Designing a nanobody against holo-[acyl-carrier-protein] synthase

The surface this nanobody covers is largely helical, with a loop alongside, and mixes hydrophobic side chains with charged ones. It belongs to holo-[acyl-carrier-protein] synthase from a Marinimicrobia bacterium. All structures and binding outcomes here come from a prediction model, and none is measured in the laboratory.

Target sequence: MTSNFFIGTDIVQVERIQLLLDKQKDQFINRIFTINESSYCLSKANPAIHFAGRFAAKESIKKALYSANQIQSLEFNKIEILSMDNGAPYIKAIEGISFKELKISISHESNYAIAMAMVLL

Starting nanobody: QVQLQESGGGLVQAGESLRLSCAASGGTFSNLALGWFRQAPGKEREFVASIDVFGFPYYAMDFVKGRFTISRDNSKNTLYLQMNSLKPEDTAVYYCAADKYDPLKNFLGEFRYWGQGTQVTVSS

Folding the sequences together gives this model.
């Protein structure tokens, strides 16, 4: 019997994201995030927390997909994470990947963001 | 402990190409994030390129993109840097670096293991 779901997790220090925003803002943002994501995060009182959450989520997604042997490479800015009206994150698109379901959850506080992703094949 | 050894440096003329290699031992190569850094005399070490465990490359500043190509061969435990259209400004000691995979380390330059370096000299 083979497992039909795979999990990825990641934790990110907000301060490390803040350093990238301070030092390499455009390069970091453009490599990792879509325009919609960066517009959302930059609209928030503390953008670094929200960038950290989405970065952790994208890393979790890559780990889950890698464990499922579904990717050879996947650019972070090809993963788009948006917010529902109730604030819950969801994955709008991942180019070129087939799955039954892909779910994420993000949690953060002032110092850390953590995310989990689960892919069902 | 991971050990890294660079090779392939040397003296070349401007406009020529050079391929650097970095052999790794003492760990599970496929689990490592890998990078190239360089240091010219009297300057601080600067990031050149890195490559994650999925093979996705990251390059410093636009002026090296398009001329330099990072790649990895997990079957040979070797990291490569192909350097084309070399300029005198590329003259530096080039270092191979490795760490446990952490994509933010590629942007912050936080690598635990370092090679001894290989000299690249580009004359006009």
């Amino acid at each position: 019997m083979t497992s039909n779901f795979f999990i990825g997790t990641d934790i990110v220090q907000v301060e490390r994201i803040q350093l990238l925003l301070d030092k390499q803002k455009d390069q970091f943002i453009n490599r990792i995030f879509t325009i919609n994501e960066s517009s959302y995060c930059l609209s928030k009182a503390n953008p670094a927390i929200h960038f950290a959450g989405r970065f952790a989520a994208k890393e979790s997604i890559k780990k889950a997909l890698y464990s499922a042997n579904q990717i050879q490479s996947l650019e972070f800015n090809k993963i788009e994470i948006l917010s529902m009206d109730n604030g819950a994150p969801y994955i709008k698109a991942i180019e070129g990947i087939s799955f039954k379901e892909l779910k994420i959850s993000i949690s953060h506080e002032s110092n850390y963001a953590i995310a989990m992703a689960m892919v069902l094949l | 402990q991971v050990q890294l050894q660079e090779s392939g440096g040397g003296l070349v003329q401007a406009g020529e190409s050079l391929r650097l290699s970095c052999a790794a031992s003492g760990g599970t190569f496929s689990n490592l994030a890998l990078g190239w850094f360089r240091q010219a005399p009297g300057k601080e070490r600067e990031f050149v390129a890195s490559i994650d465990v999925f093979g996705f490359p990251y390059y410093a500043m636009d002026f090296v993109k398009g001329r330099f190509t990072i790649s990895r061969d997990n079957s040979k435990n070797t990291l490569y840097l192909q350097m084309n259209s070399l300029k005198p400004e590329d003259t530096a000691v080039y270092y191979c670096a490795a760490d446990k995979y952490d994509p933010l380390k590629n942007f912050l330059g936080e690598f635990r293991y370092w090679g001894q370096g290989t000299q690249v000299t580009v004359s006009s």

Residues are numbered sequentially along each chain, not by an antibody scheme. Every edit is to the nanobody, and each round is compared with the baseline, the best design so far.

Round 1. What happens with P103G+L104R in CDR3? Prediction: the variant comes out behind. In the baseline, P103 rests against target F55 and E59, and L104 against target R16, I17 and F55. The variant cannot be placed reliably. Glycine may loosen the loop and arginine may be repelled by target R16, but the two effects cannot be separated.

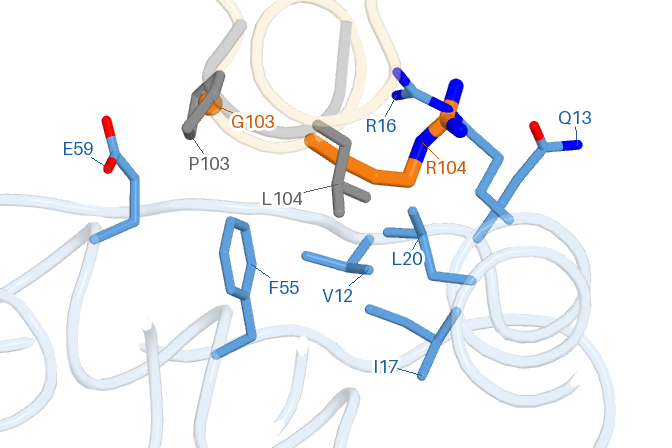
P103G+L104R near target R16, I17, F55 and E59, with old side chains in gray, new ones in orange and target residues in blue. Only one of the repeated predictions is pictured each time, with dashes for its possible hydrogen bonds; the text goes by what most predictions agree on, which may be fewer bonds.

Round 2. How does D52N+P57M in CDR2 fare? Prediction: about level, so the baseline stays. Asparagine lacks the charge for D52's salt bridge to target K62, while P57 only grazes target R31. The variant's position is uncertain, so the tie says little about either edit.

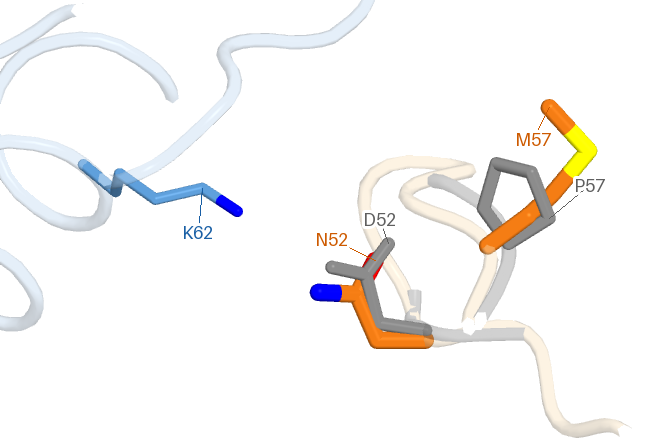
D52N+P57M, shown with target K62.

Round 3. What does F56W+F107L do across CDR2 and CDR3? Prediction: the effect is positive, and both edits are kept. F56 has no consistent partner, whereas the larger tryptophan reaches target K62, L65 and L74. Position 107 trades contact with target L20 and a backbone hydrogen bond to Q24 for a backbone bond to target R31. The added packing plausibly helps, though neither edit is tested alone.

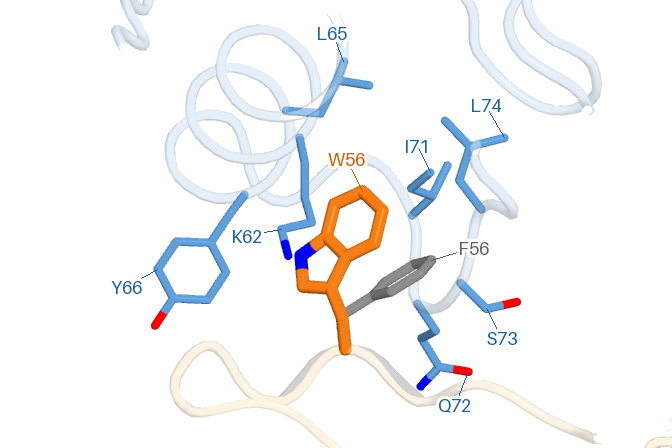
F56W beside target K62, L65, Y66 and L74.

Round 4. How does CDR3 respond to D102R+L107Y? Prediction: the effect is strongly negative. D102R replaces a salt bridge partner of target R16 with a like charge. L107Y puts a bulky ring where the backbone bonds to target R31. Repulsion or crowding could be responsible, but the model finds no dependable arrangement to inspect.

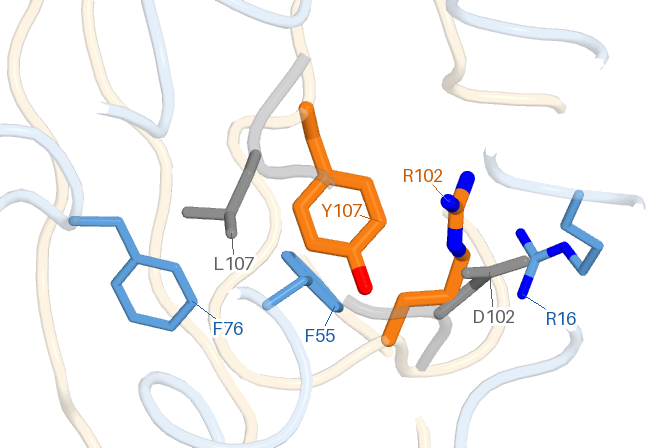
D102R+L107Y with target R16, F55 and F76.

Round 5. What follows from F54L+D102N? Prediction: essentially no change, and the baseline stands. The nanobody shifts, and CDR2 position 54 leaves target K62, K63 and Y66 for E75. N102 gives up the salt bridge to target R16 and only brushes E59. New contacts, from P103 to target I32 and from L107 to target Q24, may offset these losses.

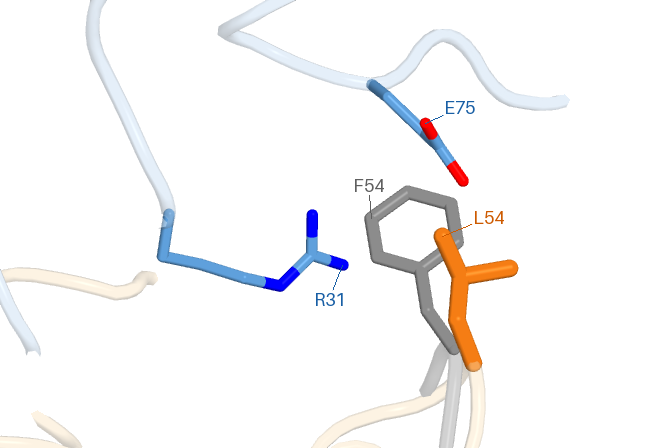
F54L with target R31 and E75.

Round 6. What about F54Y+D102E at the same positions? Prediction: the variant comes out far ahead and becomes the baseline. Y54 keeps the ring against target K62, K63 and Y66, while E102 loses the salt bridge and has no lasting partner. Elsewhere, framework F47 meets target R31, the G55 backbone bonds to target S73, and W56 reaches target I79. The gain may come from better overall seating, since the edited residues' own contacts do not explain it.

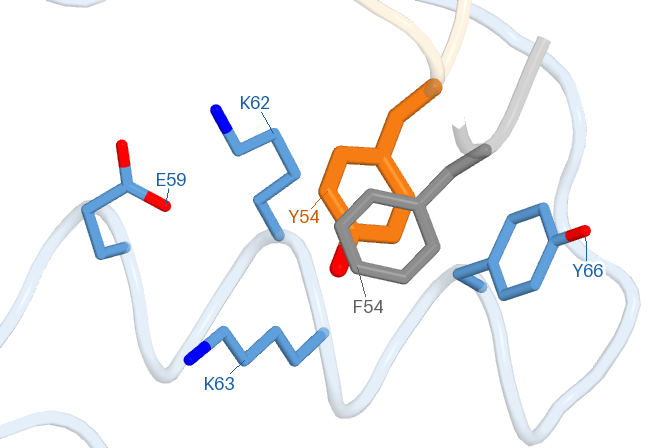
F54Y beside target E59, K62, K63 and Y66.

Round 7. Where does Y54F+W56F leave the design? Prediction: far behind. F54 holds on to target Y66 alone. W56 lies against target K62, L65, S73, L74, F76 and I79, while the smaller F56 reaches only K62 and I71. The G55 bond to target S73 also disappears. Together, tyrosine and tryptophan appear to hold CDR2 in place.

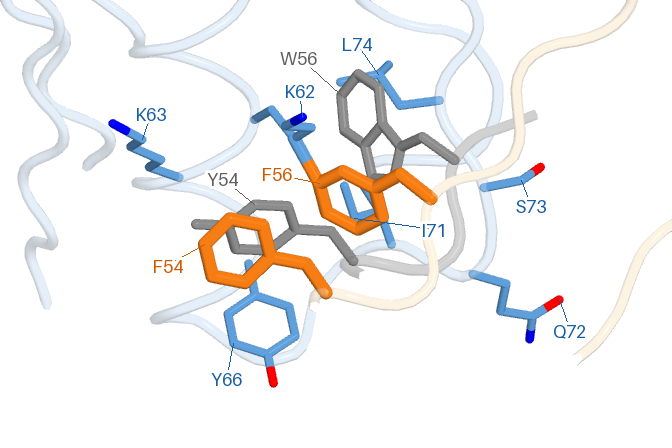
Y54F+W56F with target K62, K63, Y66, I71 and L74.

Round 8. What is the effect of Y58N+L107F? Prediction: negative. In CDR2, Y58 touches target I32 and F76 and hydrogen-bonds to K62, whereas the short asparagine touches only R31. L107 now nestles among target L20, F28, R31, I32 and F55. Phenylalanine there reaches target F76 but loses L20, F28 and the backbone bond to Q24. Either set of losses could account for the result.

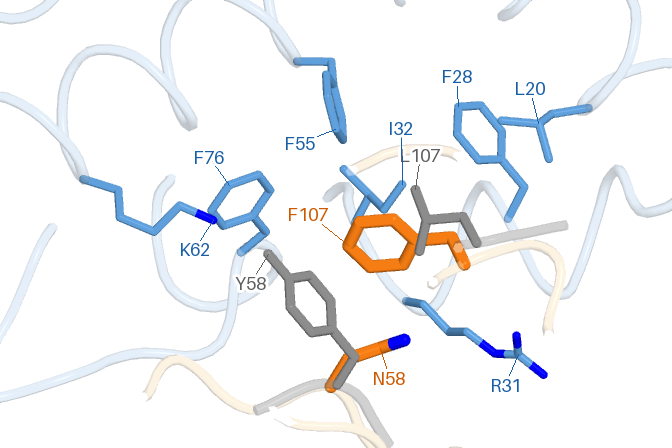
Y58N+L107F among target L20, F28, I32, F55, K62 and F76.

Round 9. How does P57Y+L107A compare? Prediction: it comes out behind. Y57 turns glancing contact with the target's S73–E75 loop into real packing and adds backbone hydrogen bonds to target L74 and F76. Alanine at 107, however, loses target L20, F28 and F55, and Y58 loses its bond to target K62. The emptied hydrophobic site probably outweighs the gains at the loop.

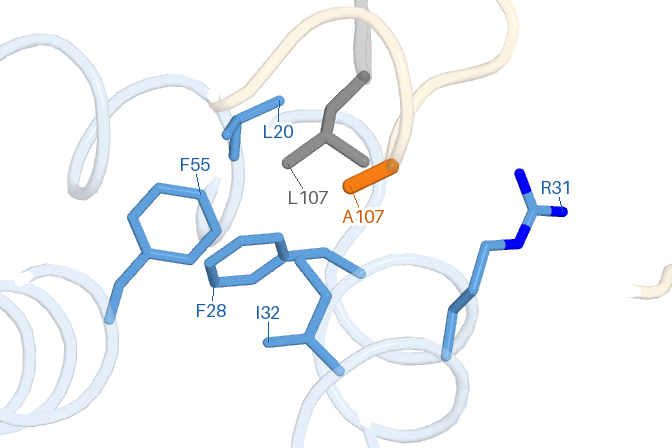
L107A with target L20, F28, R31, I32 and F55.

Round 10. What does G55N do on its own in CDR2? Prediction: the effect is positive, and the edit is carried forward. The backbone bonds to target S73 both before and after, so the contacts offer no explanation. Asparagine tolerates many glycine-like turn shapes while being less flexible, which might steady the loop.

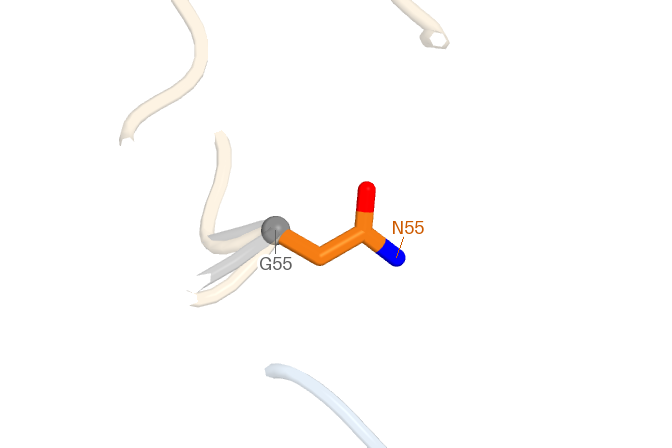
G55N, with no target residue near enough to be drawn.

Round 11. What happens with D52F alone? Prediction: the design falls far behind. The salt bridge to target K62 goes, and the ring finds no stable partner. Y54 loses target K62, W56 loses target L65 and F47 loses target R31, although the backbones of Y59 and A60 gain bonds to that arginine. Since the pair containing D52N comes out level, bulk may matter here as much as lost charge.

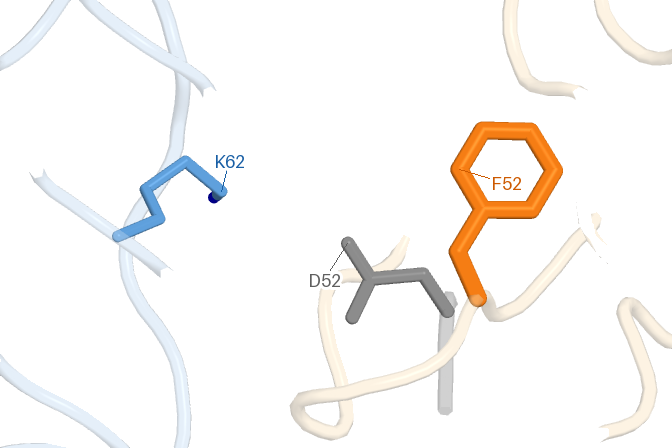
D52F with target K62.

Round 12. How does Y59N+L107V perform? Prediction: a large negative effect. CDR2 position 59 swaps packing against target E75 for a hydrogen bond to it. The shorter valine keeps target I32 but loses L20 and F55, and neighboring L108 loses target L19. This echoes the alanine variant and suggests that leucine's reach matters, though Y59N may share the cost.

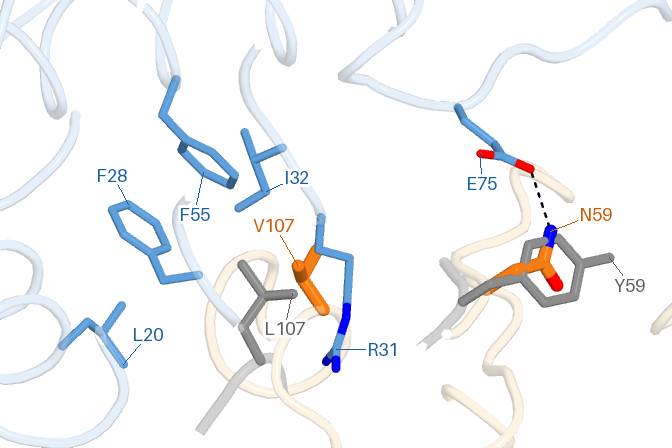
Y59N+L107V with target L20, I32, F55 and E75.

Round 13. What comes of P103Y? Prediction: it comes out far behind. Proline touches target F55, and tyrosine adds R31, I32 and F76. But the nanobody shifts, breaking the D52 salt bridge to target K62 and pulling Y54 from target K63. The large ring seems to win local contacts at the expense of the wider fit.

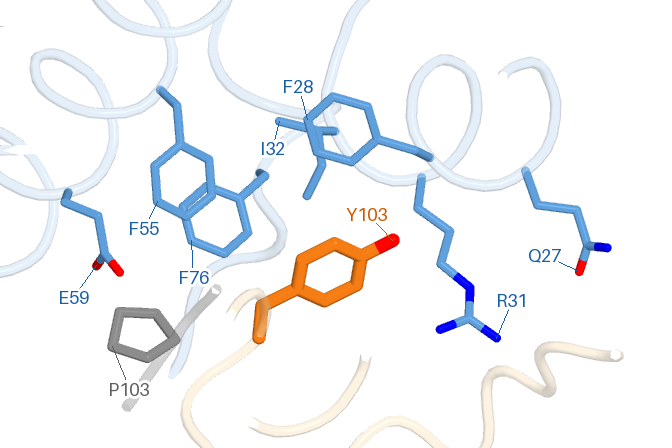
P103Y near target R31, I32, F55 and F76.

Round 14. What is the result of L104R+L107F? Prediction: the effect is strongly negative. Both leucines lie against target L20 and F55, with L104 also touching target R16 and I17. As in round 1, a variant carrying R104 has no trustworthy placement. A positive charge probably suits this hydrophobic patch beside target R16 poorly, though F107 may contribute.

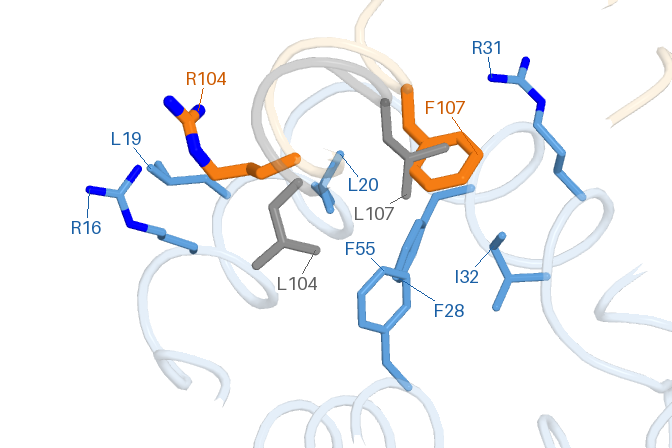
L104R+L107F with target R16, L20, I32 and F55.

Round 15. How does L108F fare in CDR3? Prediction: far behind the baseline. Leucine covers target L19 and L20. Phenylalanine leaves L19 and extends to target Q27, F28, R31 and I32. Meanwhile, N55 and W56 lose target S73, and Y58 loses target I32. Accommodating the ring apparently unsettles CDR2.

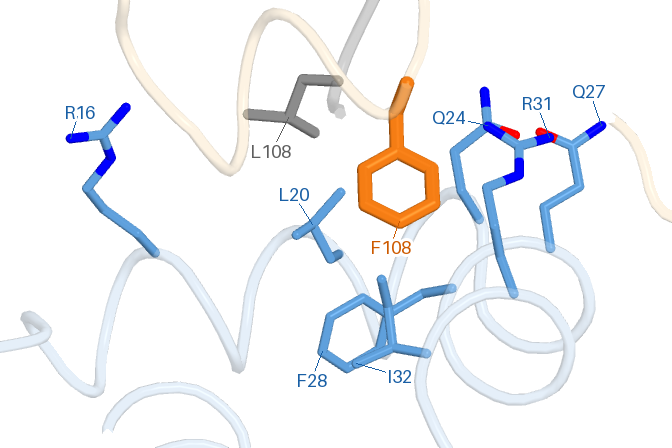
L108F with target L20, Q27, F28, R31 and I32.

The best design is the one from round 10, carrying F54Y+G55N+W56 in CDR2, with W56 coming from F56W, and D102E+F107L in CDR3. It comes out far ahead of the start in the prediction, and its interface is modelled with confidence.

Final nanobody: QVQLQESGGGLVQAGESLRLSCAASGGTFSNLALGWFRQAPGKEREFVASIDVYNWPYYAMDFVKGRFTISRDNSKNTLYLQMNSLKPEDTAVYYCAADKYEPLKNLLGEFRYWGQGTQVTVSS

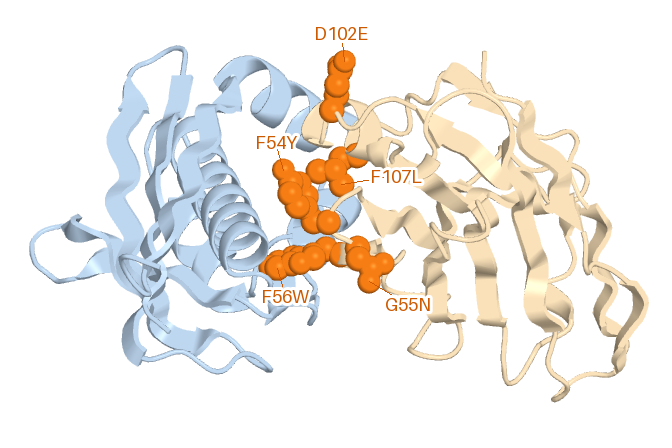
The final complex, with the target in pale blue, the nanobody in pale orange and side chains that differ from the start as orange spheres.

For this target, the predictions favor an aromatic CDR2 around target K62 and the neighboring loop. Nanobody Y54 lies against target K62, K63 and Y66, W56 spans from target L65 to I79, and Y58 covers target I32 and F76. Small, polar D52 pairs with target K62, and asparagine is preferred to glycine at 55. In CDR3, Y101 hydrogen-bonds to target E59 and K62, although it is never varied.

The target's hydrophobic patch around L20, I32 and F55 is best served by compact P103 and leucines at nanobody positions 104, 107 and 108. A salt bridge from position 102 to target R16 appears dispensable. The clearest things to avoid are large rings at 52, 103 and 108. On the weaker evidence of paired edits, the predictions also disfavor arginine at 102 or 104, and residues either smaller or bulkier than leucine at 107.